# Shaping a minibinder against a cytochrome P460 domain protein

Our target was a cytochrome P460 domain-containing protein from Myxococcia, possibly just one domain of it. The site was a largely hydrophobic surface formed by loops, strands and a helix, with a few acidic side chains. All the structures and binding effects that follow were computed, and none was measured.

The target sequence: MPRERKRQRLRHRRGSEEAQVVAAACGAGGGGGGGAGGVADSLPVEVTEASFDCILDGTKVRRFYVKNLLDDLAASVAVAEGEAPLPYPRGTLLQLVPFEAMVKREVGFSEETNDWEFFALLPTDEGTEIATRGNDAVNFLGDTCFECHSAAANNDFVCETDNGCVSLPTPAEVIITLQEADPRCE

The starting binder: MNFTPEQRKKYAEIQKRQLMYMFEILEENGLDVAKDSESFKEYFKQNPDKILSMEEVQRLIDEVEAQ

The predicted pose of the binder on its target:
């Protein structure tokens, strides 16, 4: 039942998603407007292999899934849906496919990426292995996540249609299949 | 990219594992790996200076299809 309610909330924006999925493969995103929070913004965000689990447990926004590692999911979703200003709040975790992710770290983590950390992951039915992380993380196409996502610097480094990122050579059907077949899901 | 030879070897191995993950899922779910991965092969053909070559990607596809 939760998926049906989210579909109804997304129906208002459905027309904007007719275009091909356009994202570098180290995550995905969308939204508008900026805004950083208060004093707690510099507190570290810990990201470990336990931070990543079944992609389908996230909130789907258009083509990607949203979580927040600090329990502020509503704030992250509001940004993703264009209901709150960019940047994404601390703790936001975005994934287009199970084997890649981007996480908004604490303010001051990385000026070059507006505090995003990129991850190359290896999901299994036993959990998640972090294969690489940071600005040198390489996606399944052989490019760094950072370089591809830097084309979307004006959209808080989140690639979507019209953000300047190159089109993924991956059909939407393949993306959906990868999401639904995540071995970490039941 | 300005990776050292050691980094390139490491990233090639990780990339192979991620591509195999994707290709195996496609095969298990009844998608035609050769057809559904054609855009990946074209990408590597047009970008020969990436970590994996088109030939290496094709070898992974052949491996999955032989299972």
């Amino acid at each position: 039942m939760p998926r049906e309610r989210k579909r109804q909330r997304l129906r208002h924006r459905r027309g904007s998603e007719e275009a091909q999925v356009v994202a570098a493969a180290c995550g995905a995103g969308g939204g508008g407007g900026g805004g950083a929070g208060g004093v707690a913004d510099s507190l570290p965000v810990e990201v470990t292999e336990a931070s990543f689990d079944c992609i389908l447990d996230g909130t789907k926004v258009r083509r990607f899934y949203v979580k927040n590692l600090l329990d502020d999911l509503a704030a992250s979703v509001a940004v993703a849906e264009g209901e709150a200003p960019l940047p994404y709040p601390r703790g936001t975790l975005l994934q287009l496919v199970p084997f890649e992710a981007m996480v908004k770290r604490e303010v001051g983590f990385s000026e070059e990426t507006n505090d995003w950390e990129f991850f190359a992951l290896l999901p299994t039915d036993e959990g998640t292995e972090i294969a690489t992380r940071g600005n040198d993380a390489v996606n399944f196409l052989g490019d760094t996540c950072f370089e591809c996502h830097s084309a979307a610097a004006n959209n808080d480094f989140v690639c979507e249609t019209d953000n300047g990122c190159v089109s993924l050579p991956t059909p939407a059907e393949v993306i959906i299949t990868l999401q639904e077949a995540d071995p970490r899901c039941e | 990219m300005n990776f050292t030879p050691e980094q390139r070897k490491k990233y090639a191995e990780i990339q192979k594992r991620q591509l195999m993950y994707m290709f195996e899922i496609l095969e298990e779910n009844g998608l035609d790996v050769a057809k559904d991965s054609e855009s990946f092969k074209e990408y590597f053909k047009q970008n020969p200076d990436k970590i994996l070559s088109m030939e290496e990607v094709q070898r992974l596809i052949d491996e999955v299809e032989a299972q």

This 67-residue binder had three helices, and the first two made most of the contacts. Each variant was built on the running best and compared with it.

## Histidine in place of Tyr11

We begin in the first helix with histidine in place of Tyr11, a swap expected to enhance affinity. The tyrosine had rested against target Thr132 and Val138. The smaller ring kept Val138, while binder Phe3 picked up target Asp136. A compact ring may fit this corner more easily. This variant became the running best.

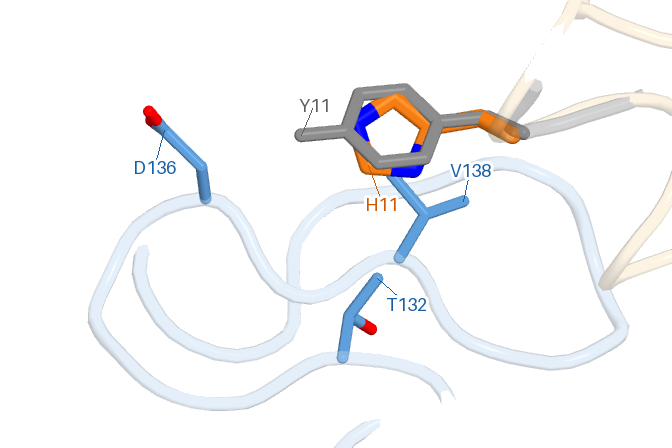
Histidine in place of Tyr11 near target Thr132, Asp136 and Val138, with the old side chain gray, the new one orange and target residues blue. Here and below, any dashes link polar atoms that lie close in one sampled model; the discussion ignores those that don't recur across predictions.

## Leucine in place of Phe3 and Ile14

With leucine in place of both Phe3 and Ile14, affinity was expected to fall. In the binder's opening loop, Phe3 had covered target Asp136, Val138 and Thr144, and leucine held none of them. In the first helix, Leu14 kept target Ala131 and added Leu122. The missing aromatic ring seemed the likelier cause, though neither swap was tried alone.

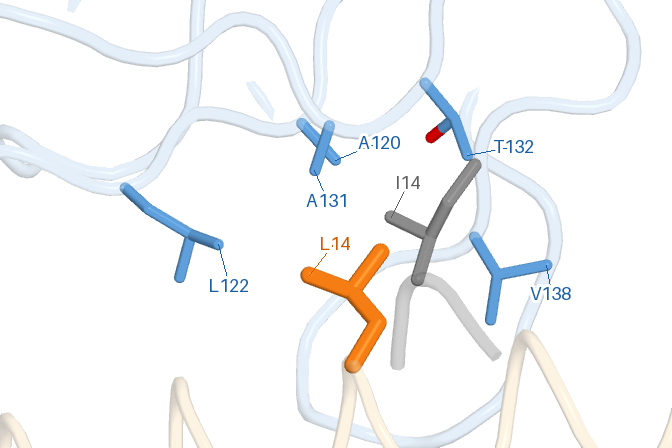
Leucine in place of Ile14, near target Leu122 and Ala131.

## Methionine in place of Asp36, glutamate in place of Ser39

The second helix received methionine in place of Asp36 and glutamate in place of Ser39, which together were expected to enhance affinity. Met36 only grazed the target around Pro171 and Val174, but it removed a negative charge that had sat near target Glu173 in the starting design. Glu39 lay against target Pro169, giving up serine's hydrogen bond to that backbone. Reduced repulsion may have helped, and both swaps were carried forward.

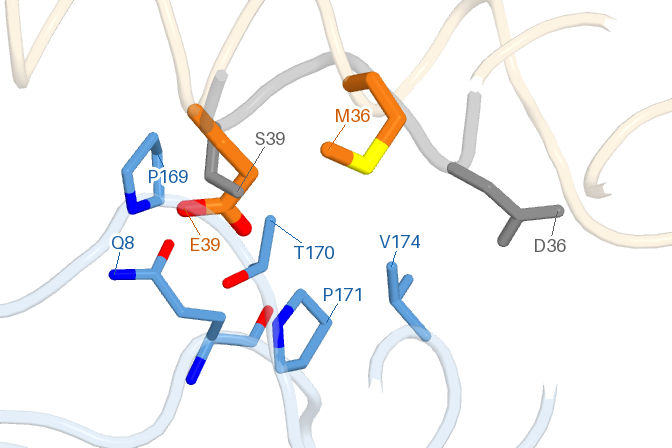
Methionine in place of Asp36 and glutamate in place of Ser39, near target Pro169, Pro171 and Val174.

## Valine in place of Phe3, isoleucine in place of Tyr21

Valine in place of Phe3, with isoleucine in place of Tyr21, was expected to reduce affinity. Like leucine, valine lost the phenylalanine's contacts. In the first helix, Ile21 kept target Phe99 but traded Pro123 and Pro183 for Leu122. Either short, branched side chain may have lacked the necessary reach.

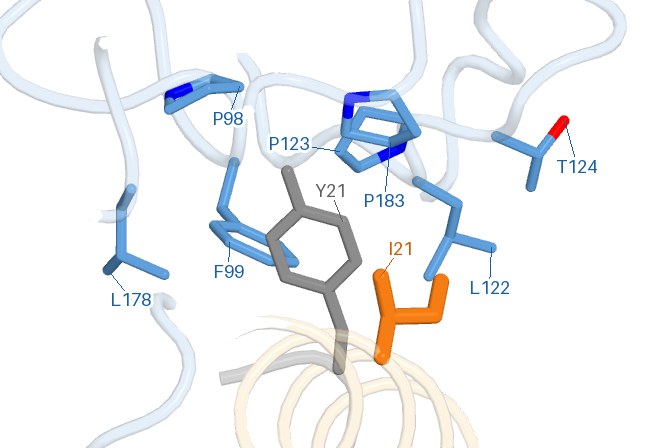
Isoleucine in place of Tyr21, near target Phe99, Leu122, Pro123 and Pro183.

## Arginine in place of Lys50

Next came arginine in place of Lys50, in the loop after the second helix, and the expected affinity dropped. Lys50 had formed a salt bridge with target Asp143 at the start, but in this comparison neither side chain held a steady contact. Contacts came and went elsewhere without clearly explaining the loss.

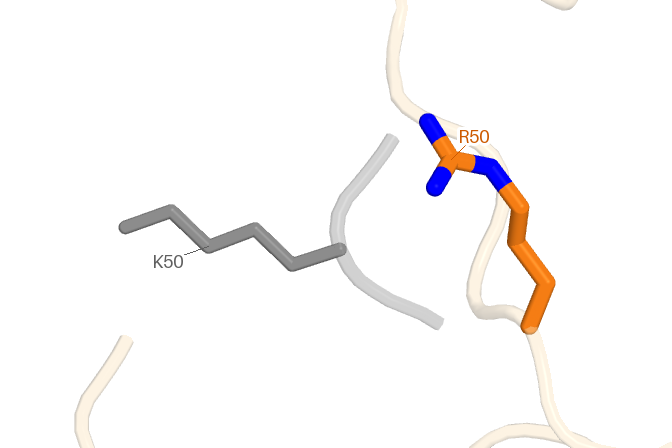
Arginine in place of Lys50, with the old binder overlaid on the new pose.

## Glutamine in place of Arg17, alanine in place of Met36

Combining glutamine in place of Arg17 with alanine in place of Met36 was expected to reduce affinity. From the first helix, Arg17 had formed a salt bridge with target Glu129. Neutral glutamine lost it, although it still touched target Leu122. Alanine gave up methionine's light contacts, so both swaps could have contributed.

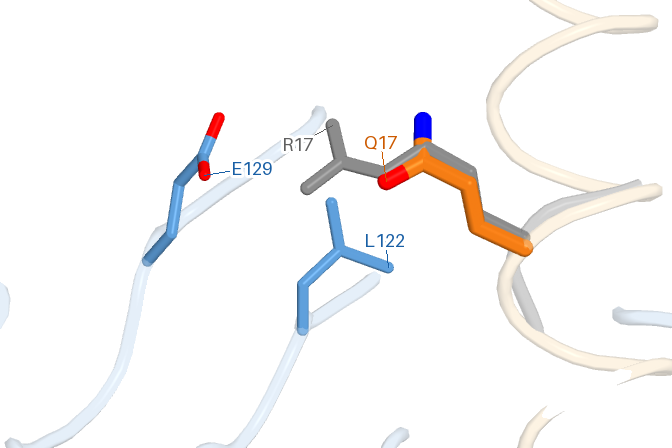
Glutamine in place of Arg17, beside target Leu122 and Glu129.

## Arginine in place of Gln15

Arginine in place of Gln15, in the first helix, was expected to reduce affinity sharply. Glutamine had leaned on target Phe140 and hydrogen-bonded to its backbone. Arginine still touched Phe140 but bonded to the backbone of target Val138 and Asn139 instead. Its length and charge probably suited this spot poorly, despite the new bonds.

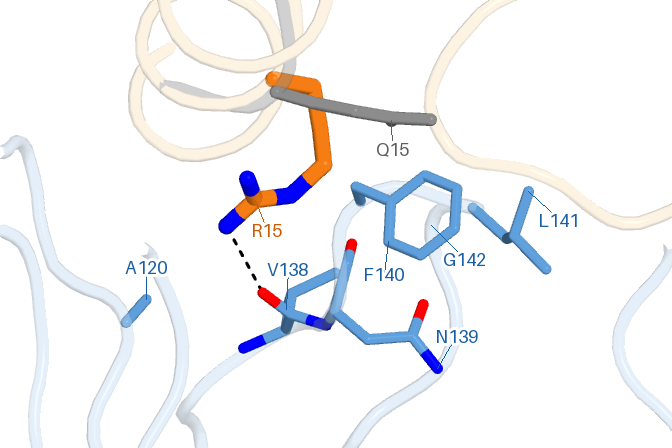
Arginine in place of Gln15, near target Val138, Asn139 and Phe140.

## Isoleucine in place of Met1, alanine in place of Gln15

With isoleucine in place of Met1 and alanine in place of Gln15, affinity was expected to stay about the same. Ile1 left target Asp143 and Thr144 and merely brushed Glu147. Ala15 still touched target Phe140, without the hydrogen bond. That bond thus looked dispensable, suggesting that arginine's problem had been bulk or charge. The running best stood.

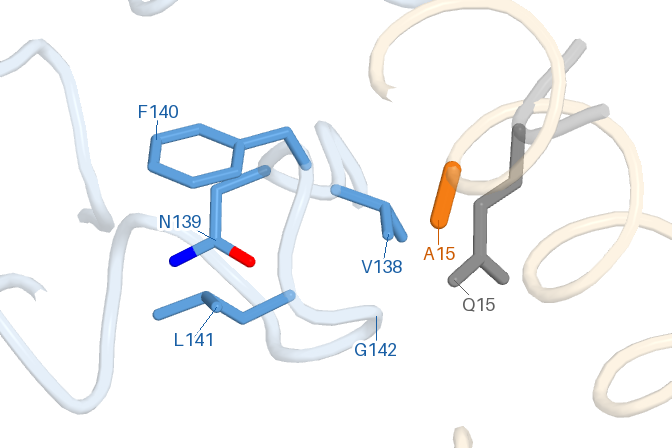
Alanine in place of Gln15, beside target Phe140.

## Asparagine in place of Gln46, valine in place of Met54

Asparagine in place of Gln46 and valine in place of Met54 brought an expected reduction in affinity. Gln46, in the second helix, had only skimmed target Arg5 and Lys6, and asparagine made no lasting contact. Position 54, in the third helix, had none before or after. The contacts explained little, although both new residues generally favor helices less.

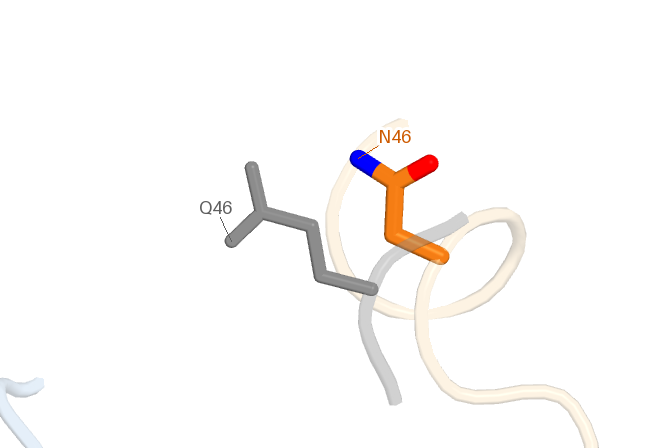
Asparagine in place of Gln46, with the old binder overlaid on the new pose.

## Methionine in place of Tyr21, tyrosine in place of Phe44

Methionine in place of Tyr21, together with tyrosine in place of Phe44, was expected to enhance affinity. Met21 let go of target Pro183 but kept Phe99 and, unlike isoleucine, Pro123, perhaps through its flexible reach. Tyr44, in the second helix, lightly touched target Leu141, where phenylalanine had no longer held steady contact. Nearby, binder Ile51 gained a backbone hydrogen bond with target Gly142. The credit could not be divided, and both swaps joined the running best.

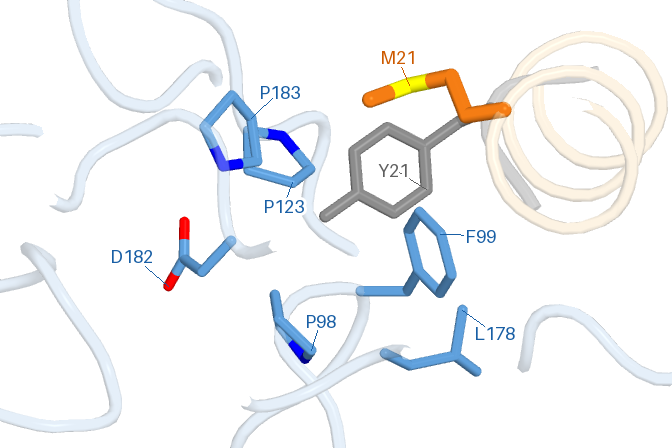
Methionine in place of Tyr21, near target Phe99, Pro123 and Pro183.

## Leucine in place of Phe40, arginine in place of Lys50

For leucine in place of Phe40 and arginine in place of Lys50, a large reduction in affinity was expected. Phe40 had reached from the second helix to target Leu141 and Pro169, while Lys50 now touched target Gly142 and paired with Asp143. Neither replacement kept these contacts, and the binder shifted. Evidently, preserving hydrophobicity and charge did not preserve the modelled fit.

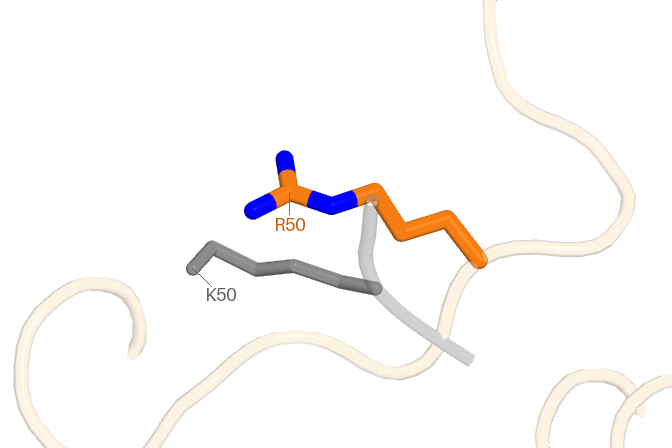
Arginine in place of Lys50, with the old binder overlaid on the new pose.

## Leucine in place of Met22, methionine in place of Glu65

Leucine in place of Met22 and methionine in place of Glu65 were expected to reduce affinity greatly. Met22, in the first helix, had nestled among target Phe99, Phe140 and Leu178, and leucine lost Phe140. The binder moved, with position 65 in the third helix newly touching target Glu173 and Val174. Branching at position 22 may have disturbed the hydrophobic center.

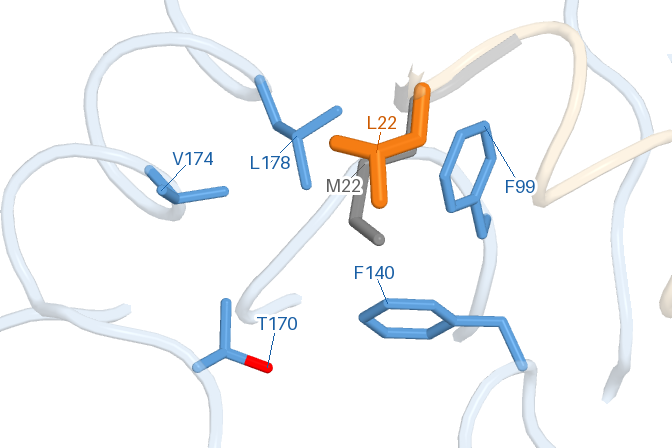
Leucine in place of Met22, among target Phe99, Phe140 and Leu178.

## Phenylalanine in place of Met22, leucine in place of Glu28

With phenylalanine in place of Met22 and leucine in place of Glu28, the expected affinity fell steeply. Phe22 kept target Phe140 and Leu178 but exchanged Phe99 for Val174, and the binder shifted again. Position 28, farther along the helix, had no steady contact either way. Although neither swap at position 22 was isolated, both suggested that methionine's slender chain fitted better.

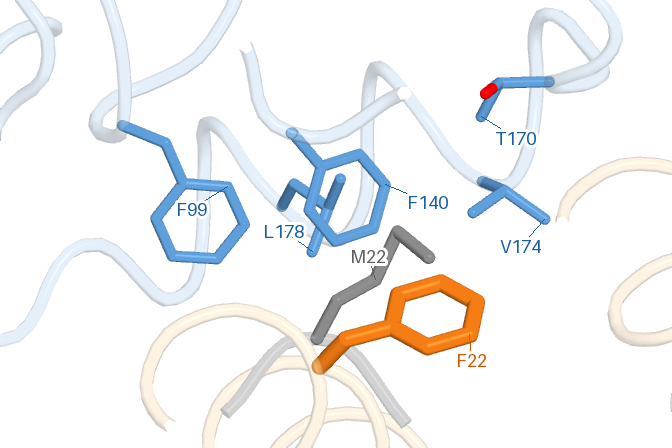
Phenylalanine in place of Met22, among target Phe99, Phe140, Val174 and Leu178.

## Valine in place of Ile51

Valine in place of Ile51 removed just one carbon, yet was expected to reduce affinity substantially. This loop isoleucine had pressed against target Val138 and Gly142. Valine scarcely reached them, the backbone hydrogen bond to Gly142 disappeared, and the binder repositioned. The longer side chain probably held the loop where that bond could form.

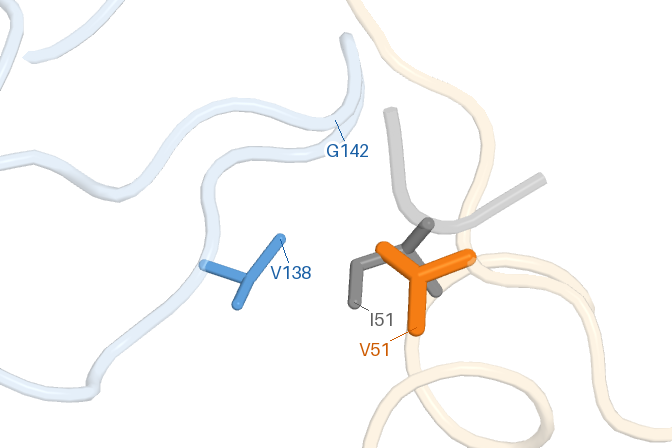
Valine in place of Ile51, beside target Val138 and Gly142.

## Arginine in place of Lys50, valine in place of Ile51

Pairing arginine in place of Lys50 with valine in place of Ile51 was expected to reduce affinity heavily. The loop lost both its salt bridge to target Asp143 and its backbone bond to Gly142, and the binder moved. Valine alone had already caused a large predicted loss, and arginine did not rescue it.

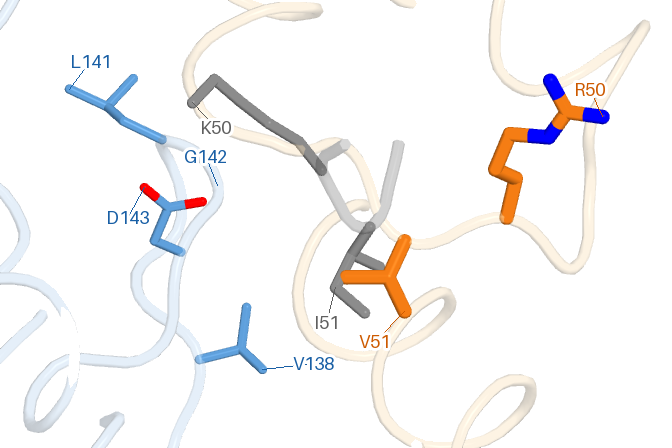
Arginine in place of Lys50 and valine in place of Ile51, near target Val138, Gly142 and Asp143.

## What this target wants

The overall best carried His11, Met21, Met36, Glu39 and Tyr44. Its interface was modelled with confidence, and its predicted affinity was far above that of the start.

Its sequence: MNFTPEQRKKHAEIQKRQLMMMFEILEENGLDVAKMSEEFKEYYKQNPDKILSMEEVQRLIDEVEAQ

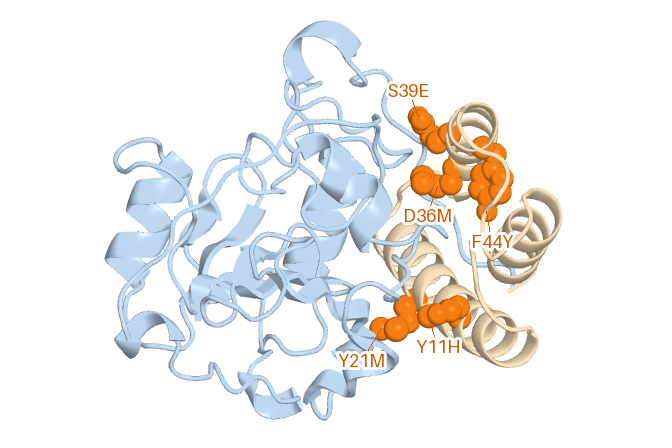
The final complex, with the target pale blue, the binder pale orange and the changed side chains as orange spheres.

The predictions favored a closely fitted hydrophobic center, with flexible methionines at binder positions 21 and 22 against target Phe99, Pro123, Phe140 and Leu178. They favored aromatic rings at position 3, over target Val138 and Thr144, and at position 40, against target Leu141 and Pro169. Binder Gln18 and Tyr43 supplied hydrogen bonds but were never varied.

Around that center, the predictions favored histidine at binder position 11, methionine at 36 paired with glutamate at 39, and Arg17 facing target Glu129. In the binder's loop, they favored Lys50 beside target Asp143 and Ile51 against Val138 and Gly142.

They argued against arginine at binder positions 15 and 50, smaller side chains at 3, 40 and 51, and branched or ring-bearing replacements at 22, though several of these were tried only in pairs. On this modelled surface, even a conservative swap could unseat the binder.